# A nanobody against a Clostridium DUF4325 domain-containing protein

Target sequence: MKEIIVRDILKSNVAISKDDGDIVFNQIKTEIENKNSILIDFKNIDLINTAFLNNAIGKIYFIPIEKRMDTTVRIVNFPLEVMELLEEVINTAKEKASITEDA

Starting nanobody, numbered sequentially along the chain: QVQLQESGGGLVAAGGSLRLSCAASGNTSNIHTMGWYRQAPGKERELVASISYVGITDYADSVKGRFTISRDNAKNTVYLAMASLKPEDTAVYYCAASHAVLIKAGLLGPEDMDYWGQGTQVTVSS

The two are predicted to dock like this:
Amino acid sequence: MKEIIVRDILKSNVAISKDDGDIVFNQIKTEIENKNSILIDFKNIDLINTAFLNNAIGKIYFIPIEKRMDTTVRIVNFPLEVMELLEEVINTAKEKASITEDA
Amino acid sequence: QVQLQESGGGLVAAGGSLRLSCAASGNTSNIHTMGWYRQAPGKERELVASISYVGITDYADSVKGRFTISRDNAKNTVYLAMASLKPEDTAVYYCAASHAVLIKAGLLGPEDMDYWGQGTQVTVSS
Repeated sequence: MKEIIVRDILKSNVAISKDDGDIVFNQIKTEIENKNSILIDFKNIDLINTAFLNNAIGKIYFIPIEKRMDTTVRIVNFPLEVMELLEEVINTAKEKASITEDA
Repeated sequence: QVQLQESGGGLVAAGGSLRLSCAASGNTSNIHTMGWYRQAPGKERELVASISYVGITDYADSVKGRFTISRDNAKNTVYLAMASLKPEDTAVYYCAASHAVLIKAGLLGPEDMDYWGQGTQVTVSS
């Protein structure tokens, strides 16, 4: 299982930009393409918003299912005060990915 | 370190109902995912239902419409209401939990969970 420590990748305790989201997502995508399961650790991140989360996490659902069939992404140490934000991003991305498949 | 304790199993006639409970104790802050798995003799342990911290649920196709998972975060407890029980529902039912939010293309497997209960037997007579 490959470990991704968000604080270390961003070199910041703030995760609010789309560009930072893409930096994290690109590492996730690389590991999924290598058929590695991933642990994403949010320890020491103090500020998070939907712009970051959509690009870092939401975009996972748009990776073709055959590429991620046997991988699991684990998100740990996510701040509880914004957990509803994360789950909303996940649900929205799942729903959009399903609609795109049907079209 | 998290300990999970199941209760509510037993013998029930086909068409009957049972309600399983699973209480978490120990380091229970940040339990994000909870679920119920089952294992019949000679078969692999399979997901029955999972529930996120905010209450988003997922179910195995074989139990949709008959089973309902719910949780009480204040009590760190997860429940499985089982209705319209069939003999093929006979299994040991295990409570499971994870500190992680889990993203996977399919249903969560046993390998995705961090903590397990001892199991409770559910037997459905024909």

Every structure and ranking here is a computed view of the interface, and none is a laboratory measurement.

## The target strand around R74 and its neighbouring helix

The starting nanobody is the first template, and N30M+S98D+D112I is built on it. In CDR1, N30 has no steady contact. In CDR3, S98 hydrogen-bonds to target R74, and D112 to target T72 and, through a backbone bond, R74. The variant ranks far worse. M30 grazes target N77 and D98 forms a salt bridge with R74, while I112 keeps only the backbone bond. Losing a carboxylate near this arginine may be costly, but the effects cannot be separated.

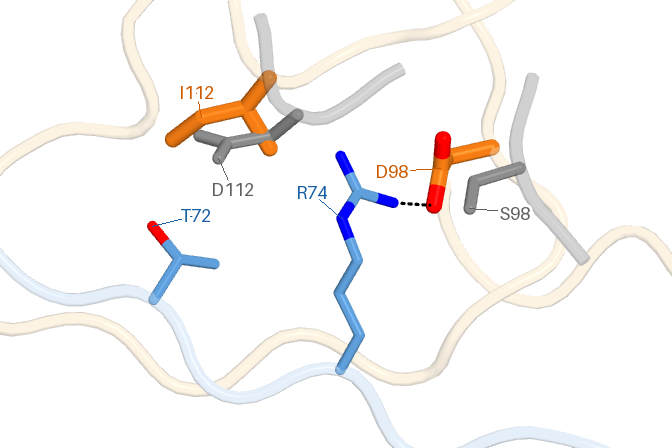
D112I and S98D beside target T72 and R74, with old side chains gray, new ones orange and target residues blue. The close-ups each come from a single predicted structure, whose polar contacts are dashed; a bond that most other predictions lack is treated as absent in the text.

H32N replaces a CDR1 histidine resting against target L80 and M83. The ranking is about the same, and the template stays. N32 only brushes M83, so the histidine's packing seems to contribute little.

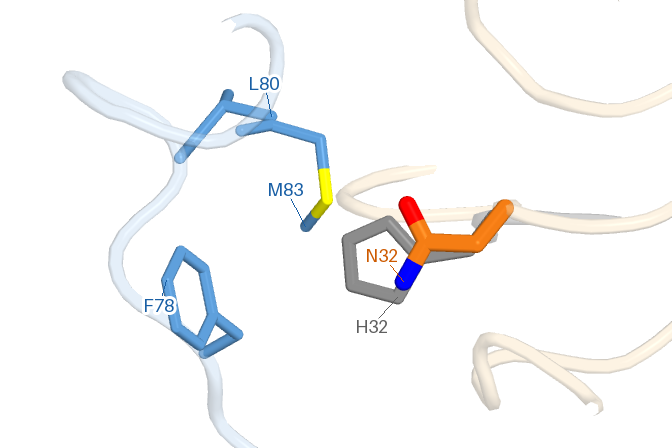
H32N with target F78, L80 and M83.

V101M alters a CDR3 valine that touches target helix residues M83 and L86 and pairs, backbone to backbone, with strand residue I75. It ranks worse. Methionine keeps the pairing and reaches I75, L86, E87 and I90, but leaves M83. A long, flexible side chain may fit less well here than a short, branched one, despite its wider reach.

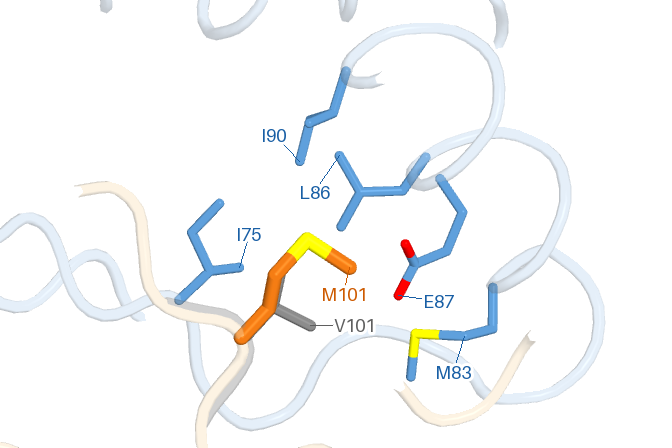
V101M with target I75, M83, L86, E87 and I90.

A100F enlarges a CDR3 alanine lying against target R74. This variant also ranks worse. The ring adds contact with target L39 and V76, and binder V101 now meets I75, but R74 loses its backbone bond with binder D112 and its salt bridge with binder D114. The bulk probably disturbs the polar network around the arginine.

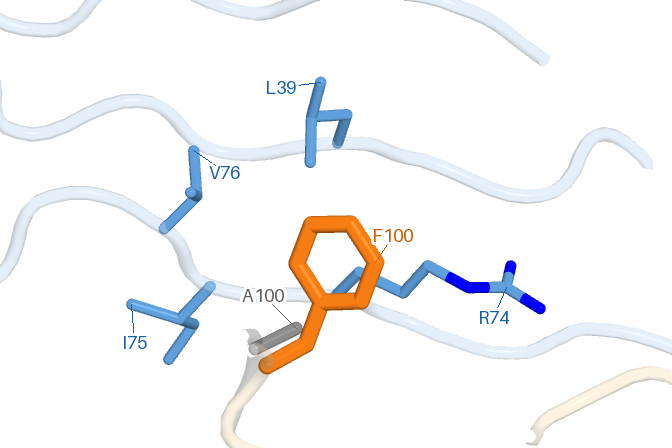
A100F with target L39, R74, I75 and V76.

A100V puts a smaller hydrophobic group in place of the same alanine, and it too ranks worse. Valine touches target R74 and V76, while binder H32 gains a hydrogen bond to target E87 and binder V101 meets I75. The D112 backbone bond to R74 disappears again, suggesting that even modest growth crowds this spot.

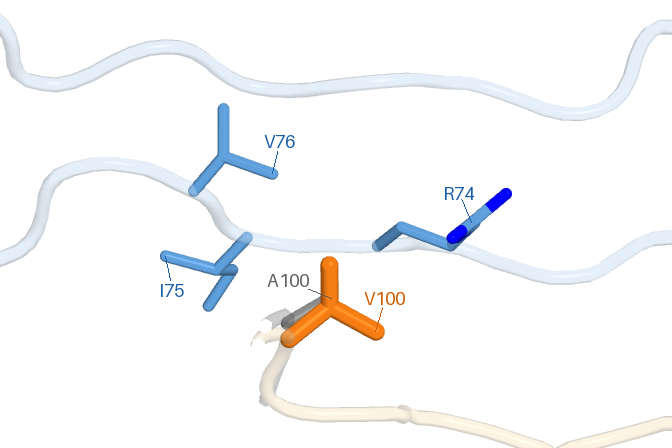
A100V with target R74, I75 and V76.

Y53W+D112V+D114V changes a CDR2 tyrosine that touches target M83, along with the aspartates that bond to T72 and R74. The result ranks far worse, and the complex cannot be modelled with confidence. Removing both negative charges near R74 is a plausible cause, though the tryptophan may contribute.

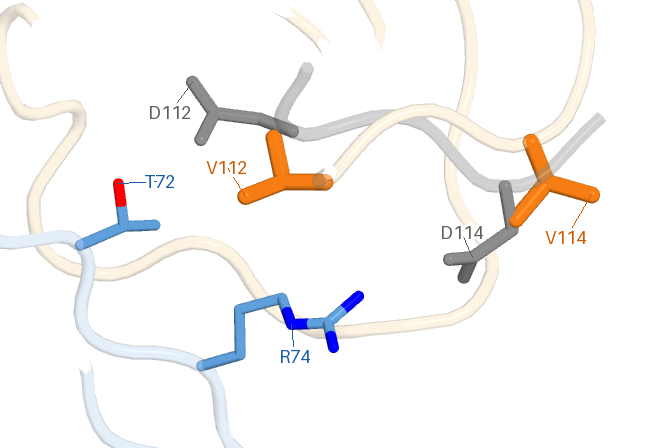
D112V and D114V with target T72 and R74.

## The helix face from M83 to K94 and the strand beside it

In I56H+D58E+V101T, the CDR2 isoleucine lies against target E87 and N91, D58 has no steady partner, and V101 sits on M83 and L86 while pairing with I75. The variant ranks better and becomes the template. H56 touches E87 and N91 only lightly, and the longer E58 reaches target K94 to form a salt bridge. T101 keeps the backbone pairing and the L86 contact. Threonine preserves valine's branched shape while adding polarity, which may suit this site, but no substitution is tested alone.

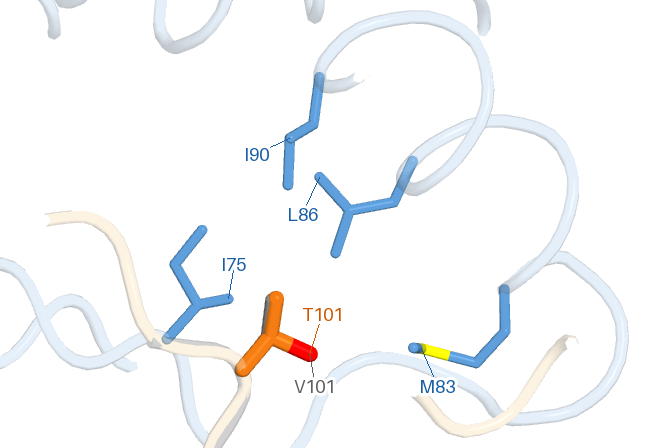
V101T with target I75, M83, L86 and I90.

S98Q+D112Y replaces two CDR3 residues that hydrogen-bond to target R74, D112 through a backbone bond. It ranks far worse, with no reliable placement of the binder. Both replacements are larger and could crowd the arginine, and a nearby negative charge is lost too.

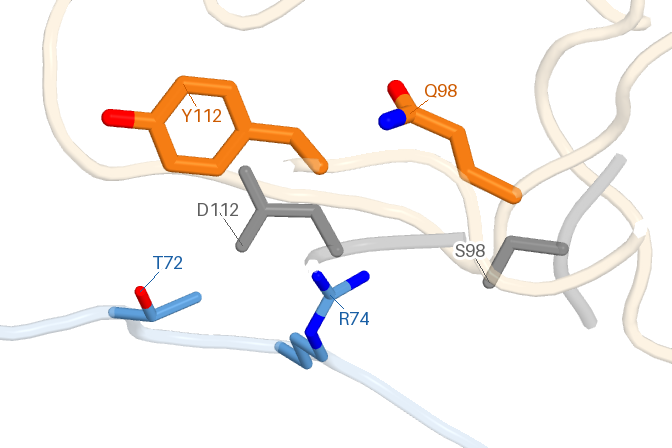
D112Y and S98Q with target T72 and R74.

V54G+H56I+E58D removes a CDR2 side chain touching target M83, E84 and E87. It also reverts H56, lightly in contact with E87 and N91, and E58, the partner of K94. The ranking hardly moves, so the template is kept. G54 skims E87, I56 settles against E87 and N91, the salt bridge goes, and binder I103 loses target I90. Since T101 remains, it may account for much of the earlier gain, although a benefit from glycine could be masking a cost of the reversions.

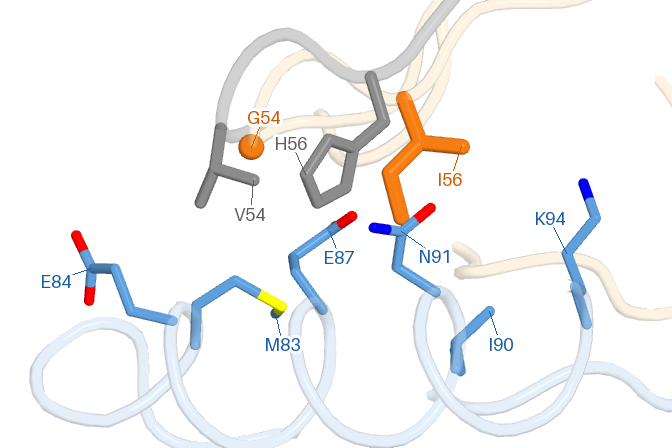
H56I and V54G with target M83, E84, E87, I90, N91 and K94.

## CDR3 and CDR2 around R74, M69 and M83

H99Y+L102R changes a CDR3 histidine that grazes target I75 and a leucine lying against R74. This pair ranks far worse. Y99 hydrogen-bonds to R74 and touches V76, while R102 meets T72 and brings its positive charge close to R74. Binder S98, A100 and D112 all lose their contacts with R74. Repulsion is a likely contributor, though the tyrosine could also displace these partners.

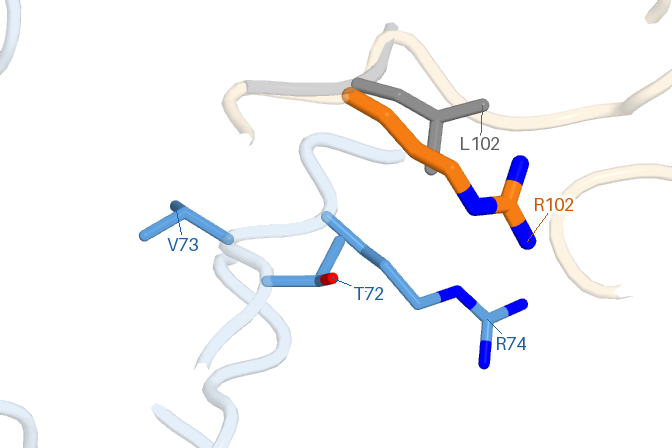
L102R with target T72, V73 and R74.

A105W+D114M alters a CDR3 alanine in faint contact with target I65, R68 and M69, and the aspartate that forms a salt bridge with R74. It ranks far worse. Tryptophan settles against I65 and M69, but M114 finds no steady partner and the binder's S98 loses its bond to R74. The added hydrophobic contact apparently cannot make up for the lost polar bonds.

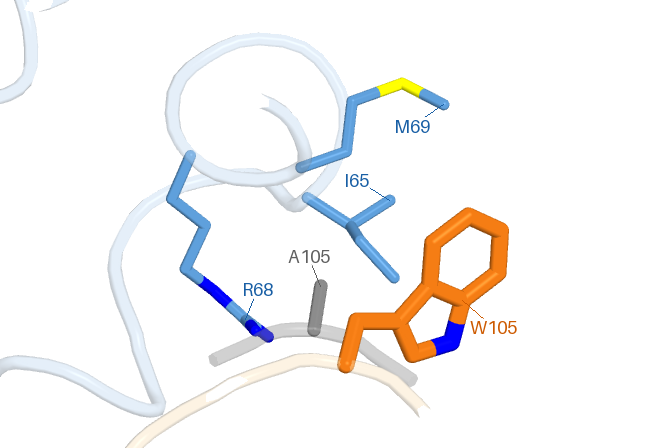
A105W with target I65, R68 and M69.

Y53R replaces the CDR2 ring resting on target L80 and M83. The variant ranks worse than the template. Arginine only brushes M83 and E87 and forms no salt bridge, so this hydrophobic patch seems better served by an aromatic ring.

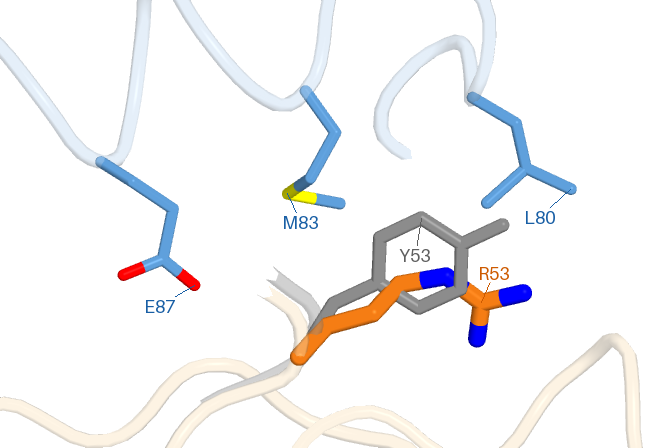
Y53R with target L80, M83 and E87.

A100T+L102I introduces branching close to the backbone at two CDR3 residues that touch target R74. Together they rank far worse. T100 hydrogen-bonds to R74 and touches V76, I102 stays against R74, and binder Y53 loses target L80. These contacts do not explain so large a drop, although it agrees with the earlier results for enlarging A100.

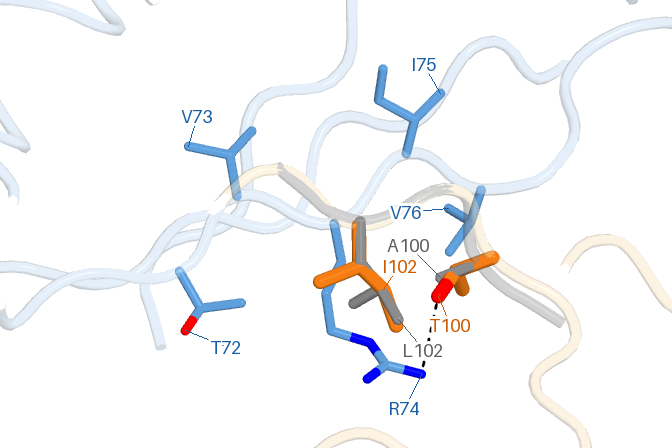
A100T and L102I with target T72, V73, R74, I75 and V76.

L102E swaps the leucine against target R74 for a negatively charged side chain. It ranks worse. Glutamate keeps the contact and adds a salt bridge, so the contacts alone do not account for the decline. Leucine may cover the arginine's hydrocarbon stem better, without the cost of stripping water from a charged group.

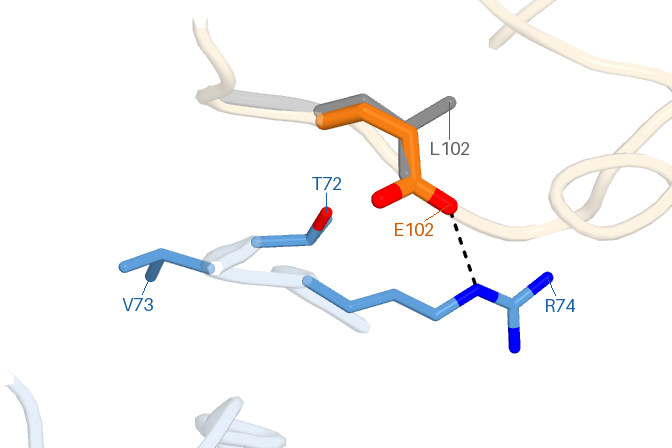
L102E with target T72, V73 and R74.

K104L+A105I+D112S changes three CDR3 residues. K104 lightly touches target R68, T71 and T72, A105 grazes I65, R68 and M69, and D112 has its backbone bond to R74. The variant ranks far worse, and its binding geometry is uncertain. Every variant lacking D112 fares this badly, although each carries other substitutions too.

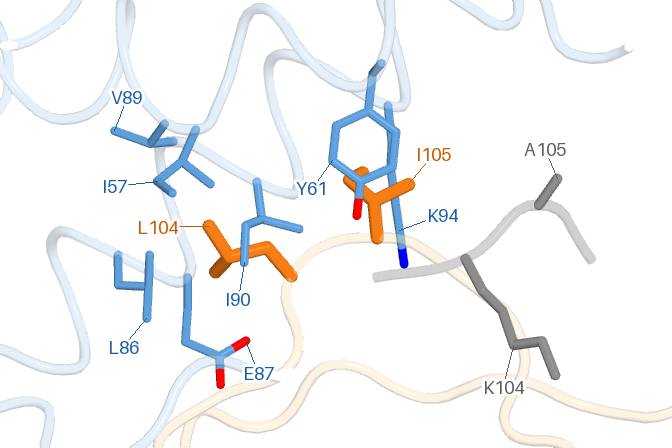
K104L and A105I, with the variant laid onto the template's pose, and target residues including I57, Y61, L86, E87 and I90.

## The surfaces around E87, I90 and Y61

V54A+I103V trims two side chains. V54 touches target M83, E84 and E87, while I103 sits against I60, Y61 and I90 and pairs with the V73 backbone. The variant ranks better and is carried forward as the template. A54 keeps E84 and E87 and gains a backbone hydrogen bond to E87. V103 retains I60, Y61 and the strand pairing but loses I90. Smaller side chains may let the loops sit closer, though either substitution could be responsible.

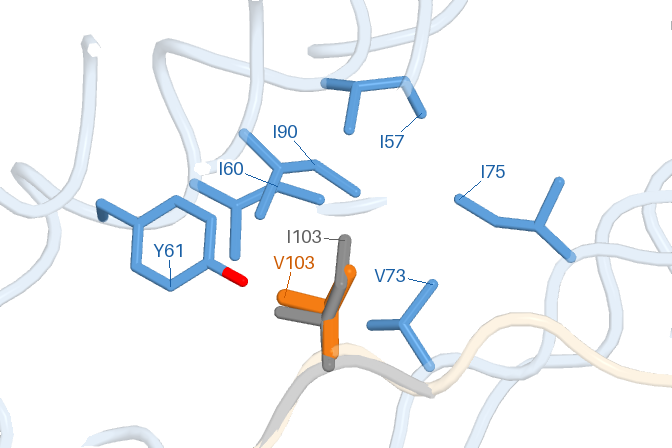
I103V with target I57, I60, Y61, V73, I75 and I90.

S52M replaces a CDR2 serine that hydrogen-bonds to target E87. It ranks better and becomes the new template. Methionine lies along E87 and reaches I90, binder G55 and H56 gain backbone hydrogen bonds to E87, and binder V103 regains I90. The substitution appears to fill hydrophobic space while the loop backbone takes over as the glutamate's polar partner.

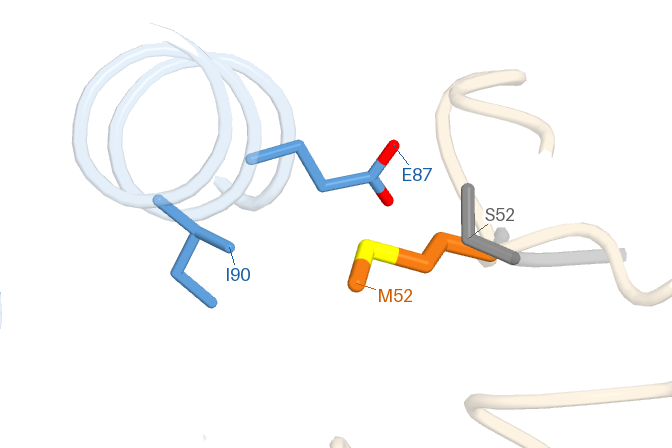
S52M with target E87 and I90.

H99F+L102N alters the histidine now skimming target I75 and V76 and the leucine against R74. This combination ranks worse. F99 rests on V76, while N102 only grazes Y61, V73 and R74. Binder V103 gains V73 and I75, and binder K104 trades its T72 contact for a backbone bond to Y61, but both M52 and V103 lose target I90. CDR3 seems to shift, perhaps because leucine no longer braces it against R74.

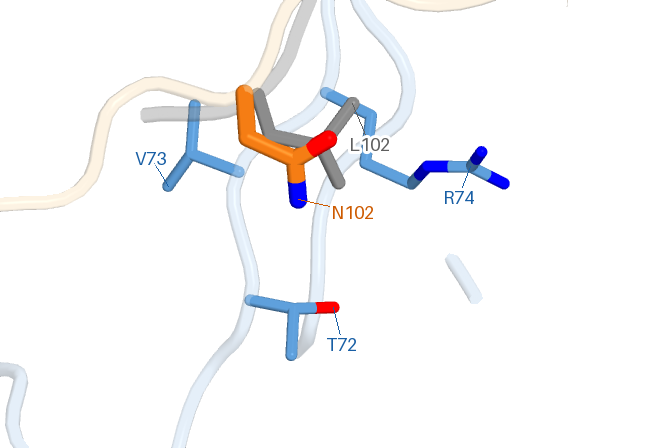
L102N with target T72, V73 and R74.

M52S+H56S replaces the methionine touching target E87 and I90, and the histidine that touches E87 and N91 and makes a backbone bond to E87. It ranks worse. The serines hydrogen-bond to E87 and N91 respectively, but G55 loses its backbone bond to E87 and V103 loses I90. This largely undoes the contacts gained with S52M and supports the methionine's value, though H56S may share the cost.

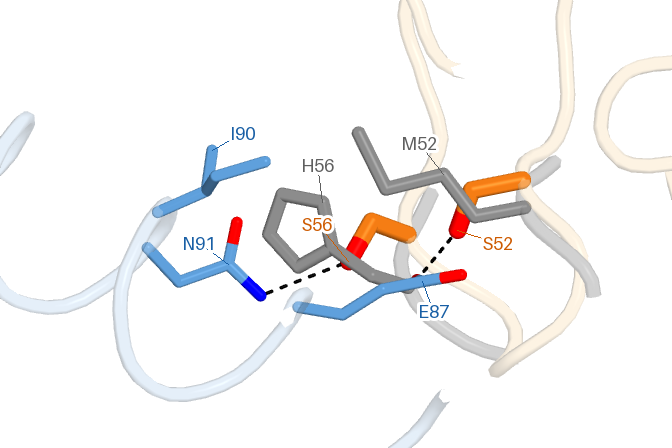
H56S and M52S with target E87, I90 and N91.

## The whole interface

The best design carries S52M+V54A+I56H+D58E+V101T+I103V. It ranks far better than the starting nanobody, and its predicted interface is confident.

Final sequence: QVQLQESGGGLVAAGGSLRLSCAASGNTSNIHTMGWYRQAPGKERELVASIMYAGHTEYADSVKGRFTISRDNAKNTVYLAMASLKPEDTAVYYCAASHATLVKAGLLGPEDMDYWGQGTQVTVSS

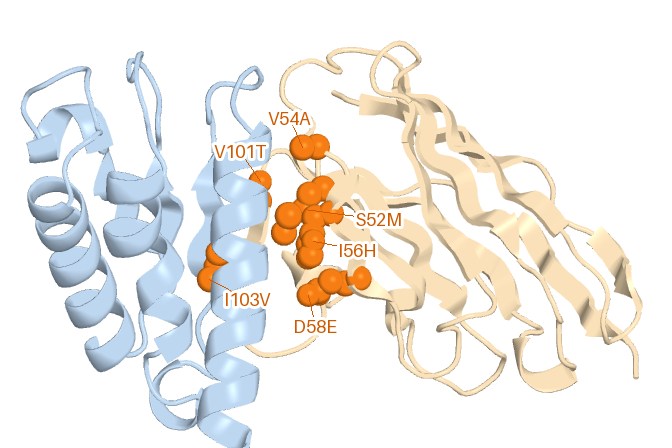
The final complex, with the target pale blue, the binder pale orange and side chains that differ from the start as orange spheres.

The predictions favor a CDR3 that pairs with the target's strand, through the backbones of binder 101 and 103 with target I75 and V73. Short, branched side chains suit these positions: threonine against L86, and valine against I60, Y61 and I90. Target R74 is best surrounded by the binder's small S98 and A100, hydrophobic L102, and acidic D112 and D114, although the aspartates are only tested in combinations.

On the helix, the predictions favor methionine at binder 52 reaching I90, an aromatic residue at 53 over L80 and M83, and a small residue at 54, with the CDR2 backbone hydrogen-bonding to E87. The salt bridge from binder E58 to K94 appears less essential. They disfavor enlarging 100, lengthening 101, placing either charge at 102, and trading the polar partners of R74 for extra hydrophobic contact.